Designing an antibody Fv against tail tube terminator protein

The target was tail tube terminator protein: MNYRTSIADALVERLKKDMDGSNPTEFFTNMYGNVSRQTYSFEQINEFPYIAVHVGTETGNYLPSAQQWVYLEIPILIYDKEKDDINMQLEKLIADVKTSIDTGGNLQYTIMKPDGSTIDSEATDMQITSVSTDEGILSPFGFAQVNVTVRYMPLRRALDR

The starting Fv, numbered sequentially along each chain, was: VH: QVQLQQSGPRLVRPSQTLSLTCAISGDSVDNEYSEWSWIRQSPSRGLEWLGRTFLYKKWYNDYAVSVKSRITVNPDTSRNQFTLQLNSVTPEDTALYYCARTAFITEYDEEHYWGQGTLVTVSS VL: QSALTQPASVSGSPGQSITISCTGTSSNIGNGFYVTWYQQHPDKAPKVLLYYNSSRSSGVSSRFSGSKSGNTASLTISGLQAEDQADYHCSSFTESNQEVFGGGTKLTVL

In silico complex, binder last:
Amino acid sequence: MNYRTSIADALVERLKKDMDGSNPTEFFTNMYGNVSRQTYSFEQINEFPYIAVHVGTETGNYLPSAQQWVYLEIPILIYDKEKDDINMQLEKLIADVKTSIDTGGNLQYTIMKPDGSTIDSEATDMQITSVSTDEGILSPFGFAQVNVTVRYMPLRRALDR
Amino acid sequence: QVQLQQSGPRLVRPSQTLSLTCAISGDSVDNEYSEWSWIRQSPSRGLEWLGRTFLYKKWYNDYAVSVKSRITVNPDTSRNQFTLQLNSVTPEDTALYYCARTAFITEYDEEHYWGQGTLVTVSS
Amino acid sequence: QSALTQPASVSGSPGQSITISCTGTSSNIGNGFYVTWYQQHPDKAPKVLLYYNSSRSSGVSSRFSGSKSGNTASLTISGLQAEDQADYHCSSFTESNQEVFGGGTKLTVL
């Protein structure tokens, strides 16, 4: 089961769709589809802005009947370059990411079982837990991080026999 | 192959206790992969989960809020069966009662098996 | 009252696609609990059709598919056939480990 990357991929697709320039009443910026799970250094980034969606730490709460809530941290890394006012540009990107998380509702995702069959599910209770920036130190480059926590329910697990 | 065979009276008077038994073959009631439930069906309420019993390190019972003051579900490991007791019945408890294995938990599948059903009428 | 709301009946002609809805609340389906779908022919016990929202039980045709968004799950039957005429039920869970059912939907194939 590939919950972590399937959830991250679903968030990549949400950010691509929301931040595509098609809704200027709600979003300031356009990513031009430049969102992925891939980590790059600034030197490796060909097109700015760029967003990387990572998978981080997870914790879990067991429920009766072998059910479990898993809380997954998803760091969203924002990279940009702007000679005139990189700090303002980062704040626009941060605002758009926050709008996408806060207004997009539950995150629909699909997991693939080892036999190739699929299960459609959703990640719930999405929360922004922190935001940080490079505070202008990297000018004309800029870096920000938006940490998001999501909750998902894995399939019930068999006990060892 | 898992099979569930139900038994018990089909007519119960109001205020009495409804008691049904579900005998299990092809699995064990104390199998920690399995959960054992009672579910009833009536035209007015459709399917209604009543409660379950299962062993996971210790025995657990979960009961539907609507009946939890009146219901007991008991496993019997020596006879490989589980029972339903529903106290203080009224005509609104008239239904087709099923026992079922409603969870056999594997990473890839859930298998459900249902008994044949017992139509219980609560009437004077 | 059923905890999950289904239409009482739906109908379709052979070859058509139909969809049956199952609407819960933020305490069950909307809280992220999985949905199970059952098919029940007359005078028979229900049998599991889909579990975990969209995973088909062994032997179930790919004409049956499921989805879930927010408080609502949907069962879709494509290429409707006469033998699909049955009652269809949905179920889910709550955090208090309650199993909850829909009221059932009678599908008529015209």
């Amino acid at each position: 089961m590939n919950y972590r990357t399937s959830i991250a991929d679903a968030l990549v697709e949400r950010l691509k769709k929301d931040m595509d320039g098609s809704n200027p009443t709600e979003f300031f910026t356009n990513m031009y589809g430049n969102v992925s799970r891939q980590t790059y250094s600034f030197e490796q980034i060909n097109e700015f802005p760029y967003i990387a969606v990572h998978v981080g730490t997870e914790t879990g709460n067991y429920l009766p009947s072998a059910q479990q809530w898993v809380y997954l941290e998803i760091p969203i890394l924002i990279y940009d370059k702007e000679k005139d006012d990189i700090n303002m540009q980062l704040e626009k990107l941060i605002a758009d990411v926050k709008t996408s998380i806060d207004t997009g509702g539950n995150l629909q995702y699909t997991i693939m079982k080892p036999d190739g069959s699929t299960i459609d599910s959703e990640a719930t209770d999405m929360q922004i837990t922190s935001v940080s920036t490079d505070e202008g130190i990297l000018s004309p480059f800029g870096f920000a991080q938006v940490n998001v926590t999501v909750r998902y329910m894995p399939l019930r697990r068999a006990l060892d026999r | 192959q898992v099979q569930l065979q139900q038994s018990g009276p089909r007519l119960v008077r109001p205020s009495q206790t409804l008691s049904l038994t579900c005998a299990i073959s092809g699995d064990s009631v104390d199998n920690e992969y399995s959960e054992w439930s009672w579910i009833r069906q009536s035209p007015s309420r459709g399917l209604e989960w009543l409660g379950r019993t299962f062993l996971y390190k210790k025995w657990y019972n979960d009961y539907a809020v609507s009946v939890k003051s009146r219901i007991t579900v008991n496993p019997d490991t020596s006879r490989n069966q589980f029972t339903l007791q529903l106290n203080s019945v009224t005509p609104e408890d008239t239904a087709l009662y099923y026992c079922a294995r409603t969870a056999f938990i594997t990473e890839y599948d859930e298998e459900h098996y249902w008994g044949q059903g017992t139509l219980v009428t609560v009437s004077s | 009252q059923s905890a999950l709301t289904q239409p009482a009946s739906v109908s379709g002609s052979p070859g058509q696609s139909i969809t049956i809805s199952c609407t819960g609340t933020s305490s069950n389906i909307g809280n992220g609990f999985y949905v199970t779908w059952y098919q029940q022919h007359p005078d028979k016990a229900p049998k599991v059709l889909l579990y975990y929202n969209s995973s088909r039980s062994s032997g179930v045709s790919s004409r049956f598919s499921g989805s879930k968004s927010g408080n609502t799950a949907s069962l879709t039957i494509s290429g409707l056939q006469a033998e699909d005429q049955a009652d269809y039920h949905c179920s889910s869970f709550t955090e208090s480990n309650q199993e909850v059912f829909g009221g059932g939907t009678k599908l008529t194939v015209l």

All structures and binding effects here are computed predictions, not experimental measurements.

The first variant carried heavy-chain T106N, in CDR-H3, where threonine had only grazed target R156 and A158. The edit was computed to be strongly favorable and entered the baseline. The asparagine held no steady target contact, but heavy-chain D109 gained a salt bridge to target K113, and heavy-chain Y108 and Y56 packed against target I111 and D160, respectively. Heavy-chain Y33 and E35 lost hydrogen bonds to the target. The benefit was probably indirect, perhaps because asparagine allows loop conformations that threonine resists.

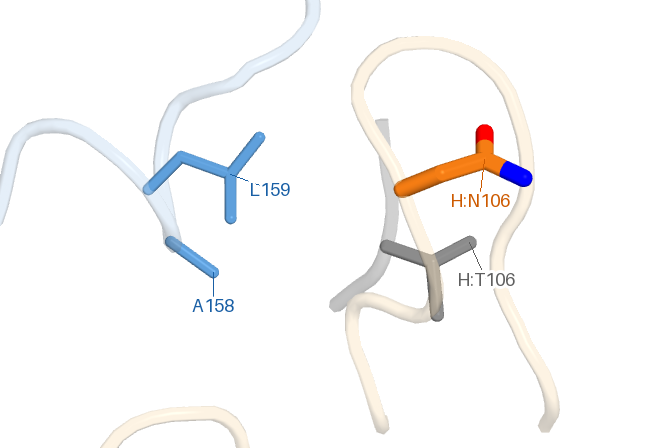
Heavy-chain T106N is shown with the old side chain in gray, the new one in orange, and target A158 and L159 in blue. These views use one predicted model apiece and draw its polar contacts as dashes; the text follows the consensus of the predictions, so the two can differ.

Light-chain Y52V replaced a CDR-L2 tyrosine that lay against target L155 and hydrogen-bonded to its backbone. By the model, this variant was far less likely to bind, and it was dropped. It could not be placed reliably on the target. Valine lacks the ring and the hydroxyl, so it presumably could supply neither the packing nor the hydrogen bond.

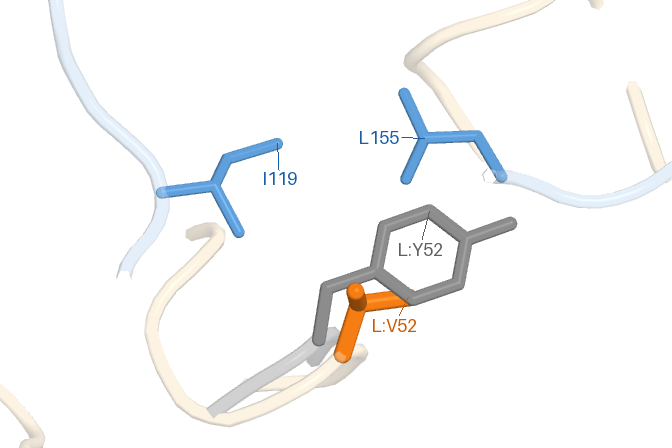
Light-chain Y52V is shown with target I119 and L155.

Heavy-chain N106S put serine in place of the new asparagine, which had no stable partner on the target. The computed effect was strongly unfavorable, so asparagine stayed. No dependable binding pose emerged. Direct contacts did not explain the loss, but a small polar residue was evidently not enough here.

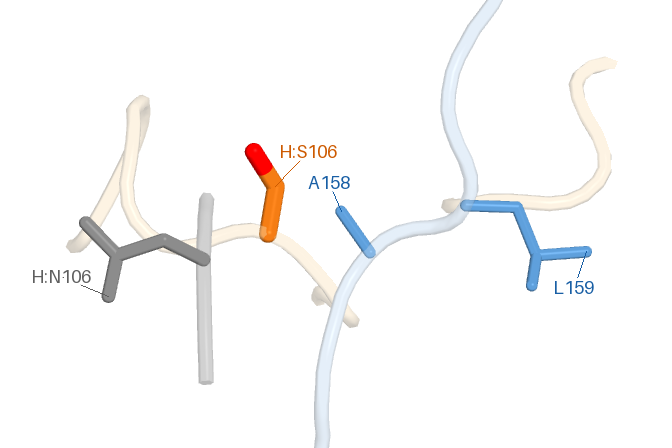
Heavy-chain N106S appears with target A158 and L159.

In CDR-L3, light-chain F93R changed a phenylalanine that rested on target Q67. The model rated the variant much less likely to bind, and the baseline stood. Arginine still packed against Q67 and added a hydrogen bond to target S65, while heavy-chain Y56 lost target D160. These changes hardly explained so large a drop, though partly burying a positive charge may have been costly.

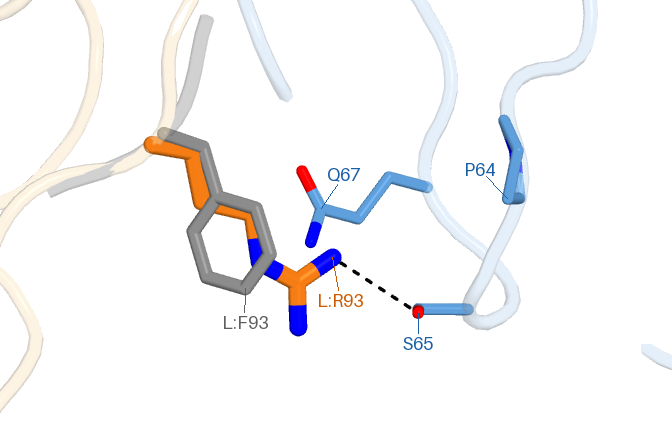
Light-chain F93R is drawn with target P64, S65 and Q67.

Light-chain Y34H altered a CDR-L1 tyrosine that packed against target S121, M153 and L155 and hydrogen-bonded to S121 and the M153 backbone. It was computed to be highly unfavorable and was not kept. Histidine preserved the M153 interactions but lost S121 and L155, suggesting that the smaller ring could not span this patch.

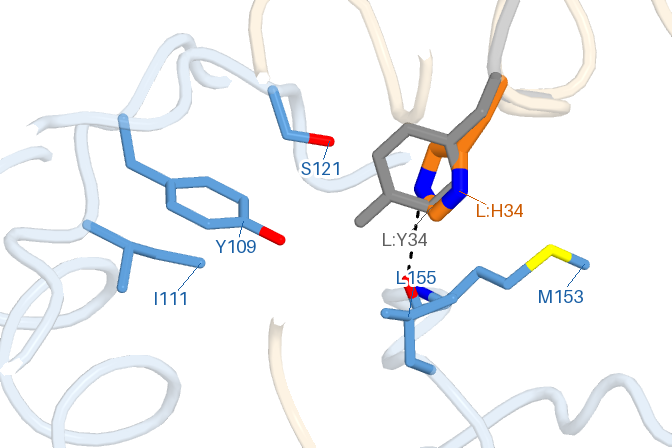
Light-chain Y34H is shown among target Y109, I111, S121, M153 and L155.

Light-chain N53Y exchanged a CDR-L2 asparagine that hydrogen-bonded to the backbone of target D120. The variant was less likely to bind, by the model, and was set aside. Tyrosine only brushed target D120 and S121. Losing the hydrogen bond probably outweighed gains elsewhere, which included a salt bridge from heavy-chain E35 to target R156.

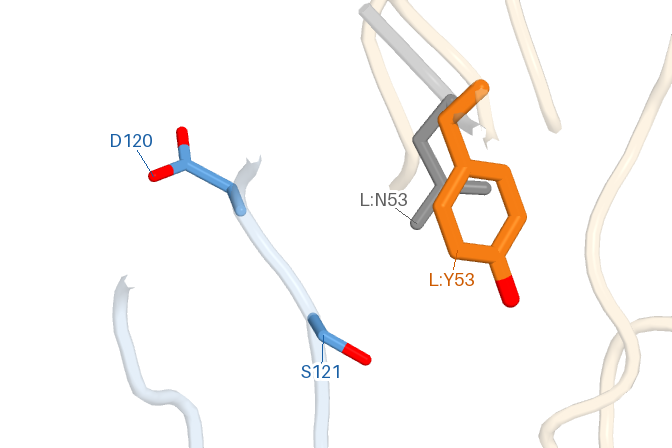
Light-chain N53Y appears beside target D120 and S121.

Heavy-chain N31Q lengthened a CDR-H1 residue in faint contact with target R161. This edit was computed to be very unfavorable and was discarded. The model found no trustworthy pose, and so marginal a contact did not account for the result.

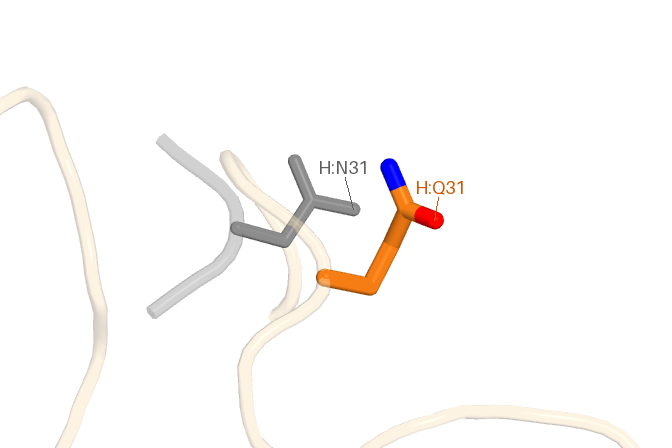
Heavy-chain N31Q is shown with no target residue near enough to draw.

Heavy-chain E107D shortened a CDR-H3 glutamate that packed against target R156 and shared a backbone-to-backbone hydrogen bond with it. The model found this variant more likely to bind, and it became the baseline. Aspartate lay against target A158 and R161 and formed a salt bridge with R161. Heavy-chain E35 gained a salt bridge to target R156, although the positive heavy-chain R52 also came near that arginine, and the heavy-chain E32 backbone hydrogen-bonded to target R157. The shorter acid may have let this arginine-rich stretch settle better against the heavy chain.

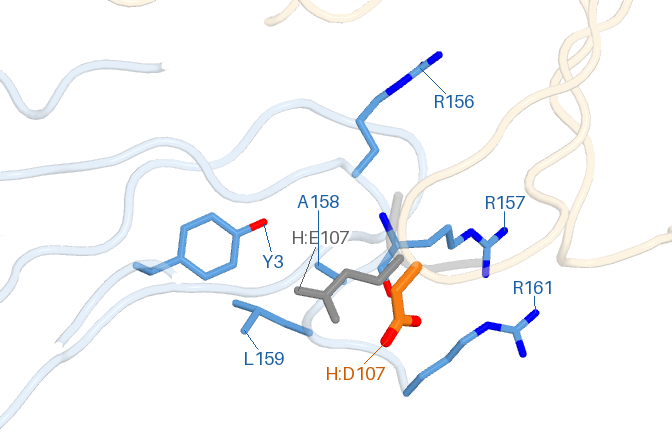
Heavy-chain E107D is drawn with target Y3, R156, R157, A158, L159 and R161.

Heavy-chain N106S was then tried on this baseline, where the asparagine lightly touched target R157. Once more the edit was computed to be strongly unfavorable, and it was rejected. The pose was again uncertain, so the neighboring aspartate had apparently not relieved the need for asparagine.

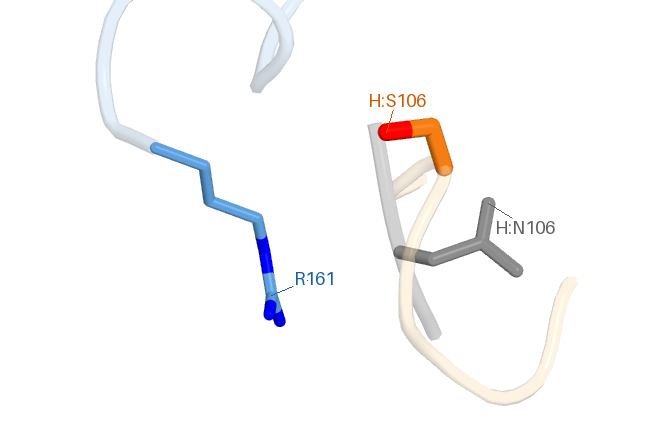
Heavy-chain N106S is overlaid on the earlier design's pose, with target R161 drawn.

Heavy-chain N106T restored the original threonine in place of that same lightly engaged asparagine. Binding became far less likely, by the model, and asparagine was retained. The pose shifted: heavy-chain E35 regained target S65, but heavy-chain F104 left target R156 and heavy-chain E32 lost its hydrogen bond to target R157. Taken with the serine variants, this suggested that asparagine in particular supported a useful CDR-H3 shape.

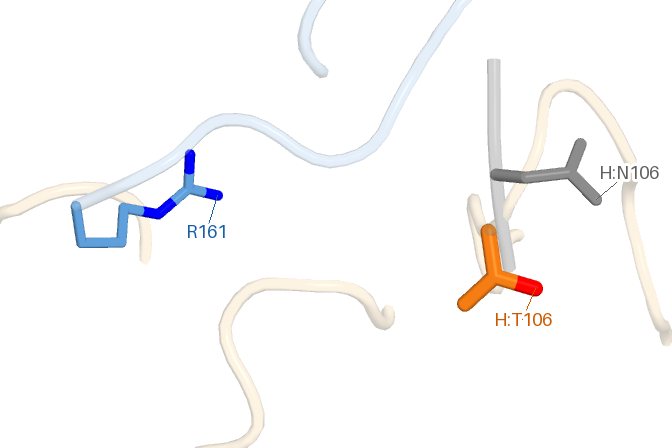
Heavy-chain N106T appears with target R161.

Light-chain N31P replaced a CDR-L1 asparagine that hydrogen-bonded to target R151. The edit was computed to be favorable and joined the baseline. Proline gave up that bond and packed against target E122. Light-chain F93 reached target R156 and heavy-chain E35 hydrogen-bonded to target S65, while the losses included the salt bridge from heavy-chain E110 to target R156. Proline may have paid for these trades by stiffening the loop in a suitable shape.

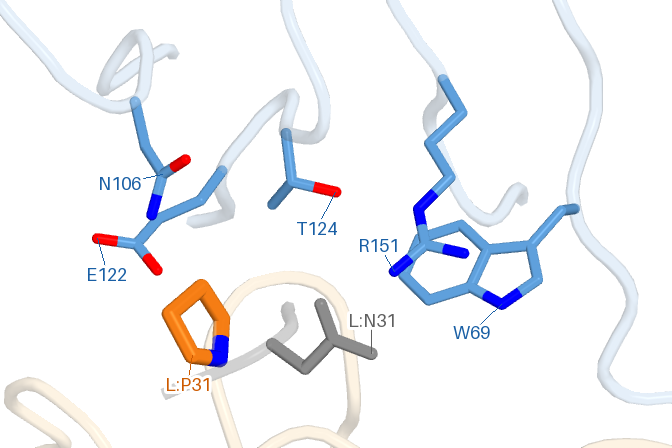
Light-chain N31P is shown with target W69, N106, E122, T124 and R151.

Light-chain Y34L put leucine where tyrosine still spanned target S121, M153 and L155. By the model, the variant was much less likely to bind, and tyrosine remained. No convincing complex was predicted. Since neither histidine nor leucine could substitute, the site probably needed the large ring and its hydroxyl together.

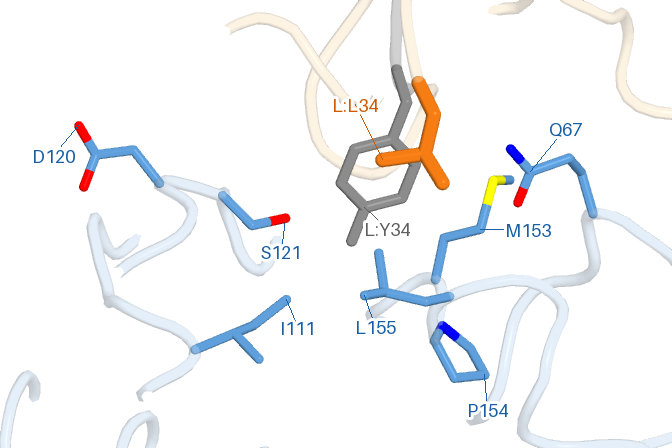
Light-chain Y34L is overlaid on the earlier design's pose, among target residues including S121, M153 and L155.

Heavy-chain R52S removed a CDR-H2 arginine that packed against and hydrogen-bonded to target S65 while sitting close to target R156. The effect was computed to be roughly neutral, leaving the baseline unchanged. Serine made no lasting contact, and heavy-chain E35 lost its hydrogen bond to target S65. Relief of repulsion between the arginines may have offset these losses.

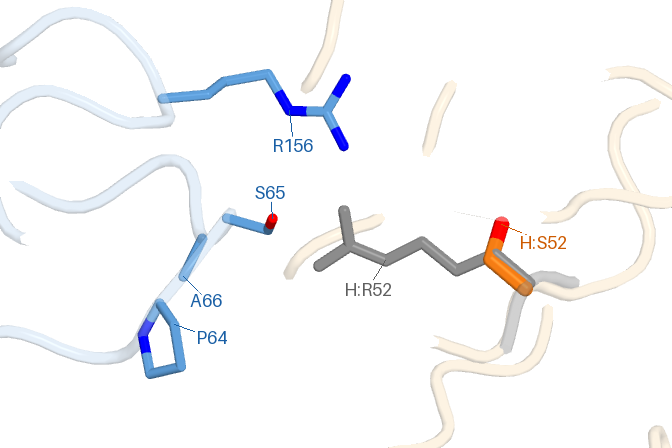
Heavy-chain R52S is drawn with target P64, S65, A66 and R156.

Light-chain S55G trimmed a CDR-L2 serine that skimmed target K113 and I119. The variant was about as likely to bind as the baseline, by the model, and was not adopted. Glycine had no persistent contact, while heavy-chain Y56 gained a hydrogen bond to the target D160 backbone and heavy-chain Y108 reached target L155. The serine side chain seemed to contribute little.

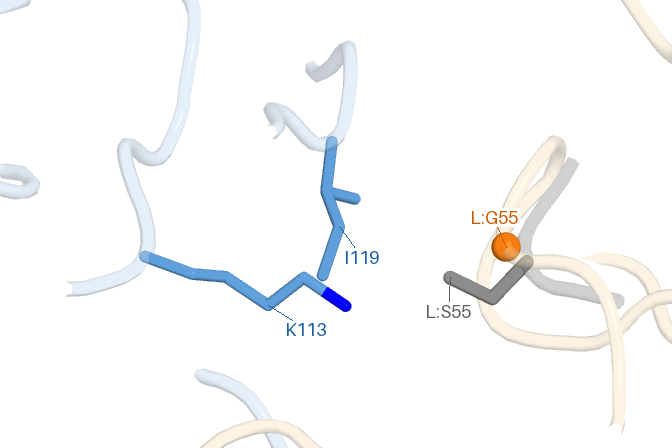
Light-chain S55G appears with target K113 and I119.

The best design combined heavy-chain T106N/E107D with light-chain N31P. By the model, it was far more likely to bind than the starting Fv, and its interface was predicted with confidence. Its sequence was: VH: QVQLQQSGPRLVRPSQTLSLTCAISGDSVDNEYSEWSWIRQSPSRGLEWLGRTFLYKKWYNDYAVSVKSRITVNPDTSRNQFTLQLNSVTPEDTALYYCARTAFINDYDEEHYWGQGTLVTVSS VL: QSALTQPASVSGSPGQSITISCTGTSSNIGPGFYVTWYQQHPDKAPKVLLYYNSSRSSGVSSRFSGSKSGNTASLTISGLQAEDQADYHCSSFTESNQEVFGGGTKLTVL

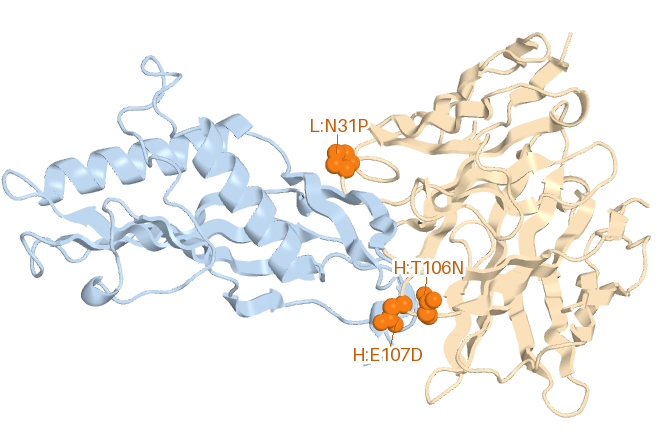
The whole final complex is shown with the target in pale blue, the binder in pale orange, and side chains that differ from the start as orange spheres.

Overall, the predictions favored tyrosines at light-chain 34 and 52, which together covered target I119, S121, M153 and L155 while hydrogen-bonding to the target backbone. They also preferred asparagine at light-chain 53 for the target D120 backbone, phenylalanine at light-chain 93 against target Q67, and proline at light-chain 31 beside target E122. On the heavy chain, they favored asparagine at 106, probably for loop shape, and the shorter acid at 107 near the target's arginine-rich end. Heavy-chain E35 and D109 paired with target R156 and K113, respectively, and heavy-chain F104 and Y108 added aromatic packing, though these positions were never edited.

The predictions argued against shrinking those light-chain tyrosines, or placing arginine at light-chain 93 or a bulky ring at light-chain 53. Heavy-chain R52 and light-chain S55 tolerated smaller residues. Heavy-chain N31 and N106 did not tolerate the conservative edits tried, so sparse contact with the target was no assurance that a position was free to change.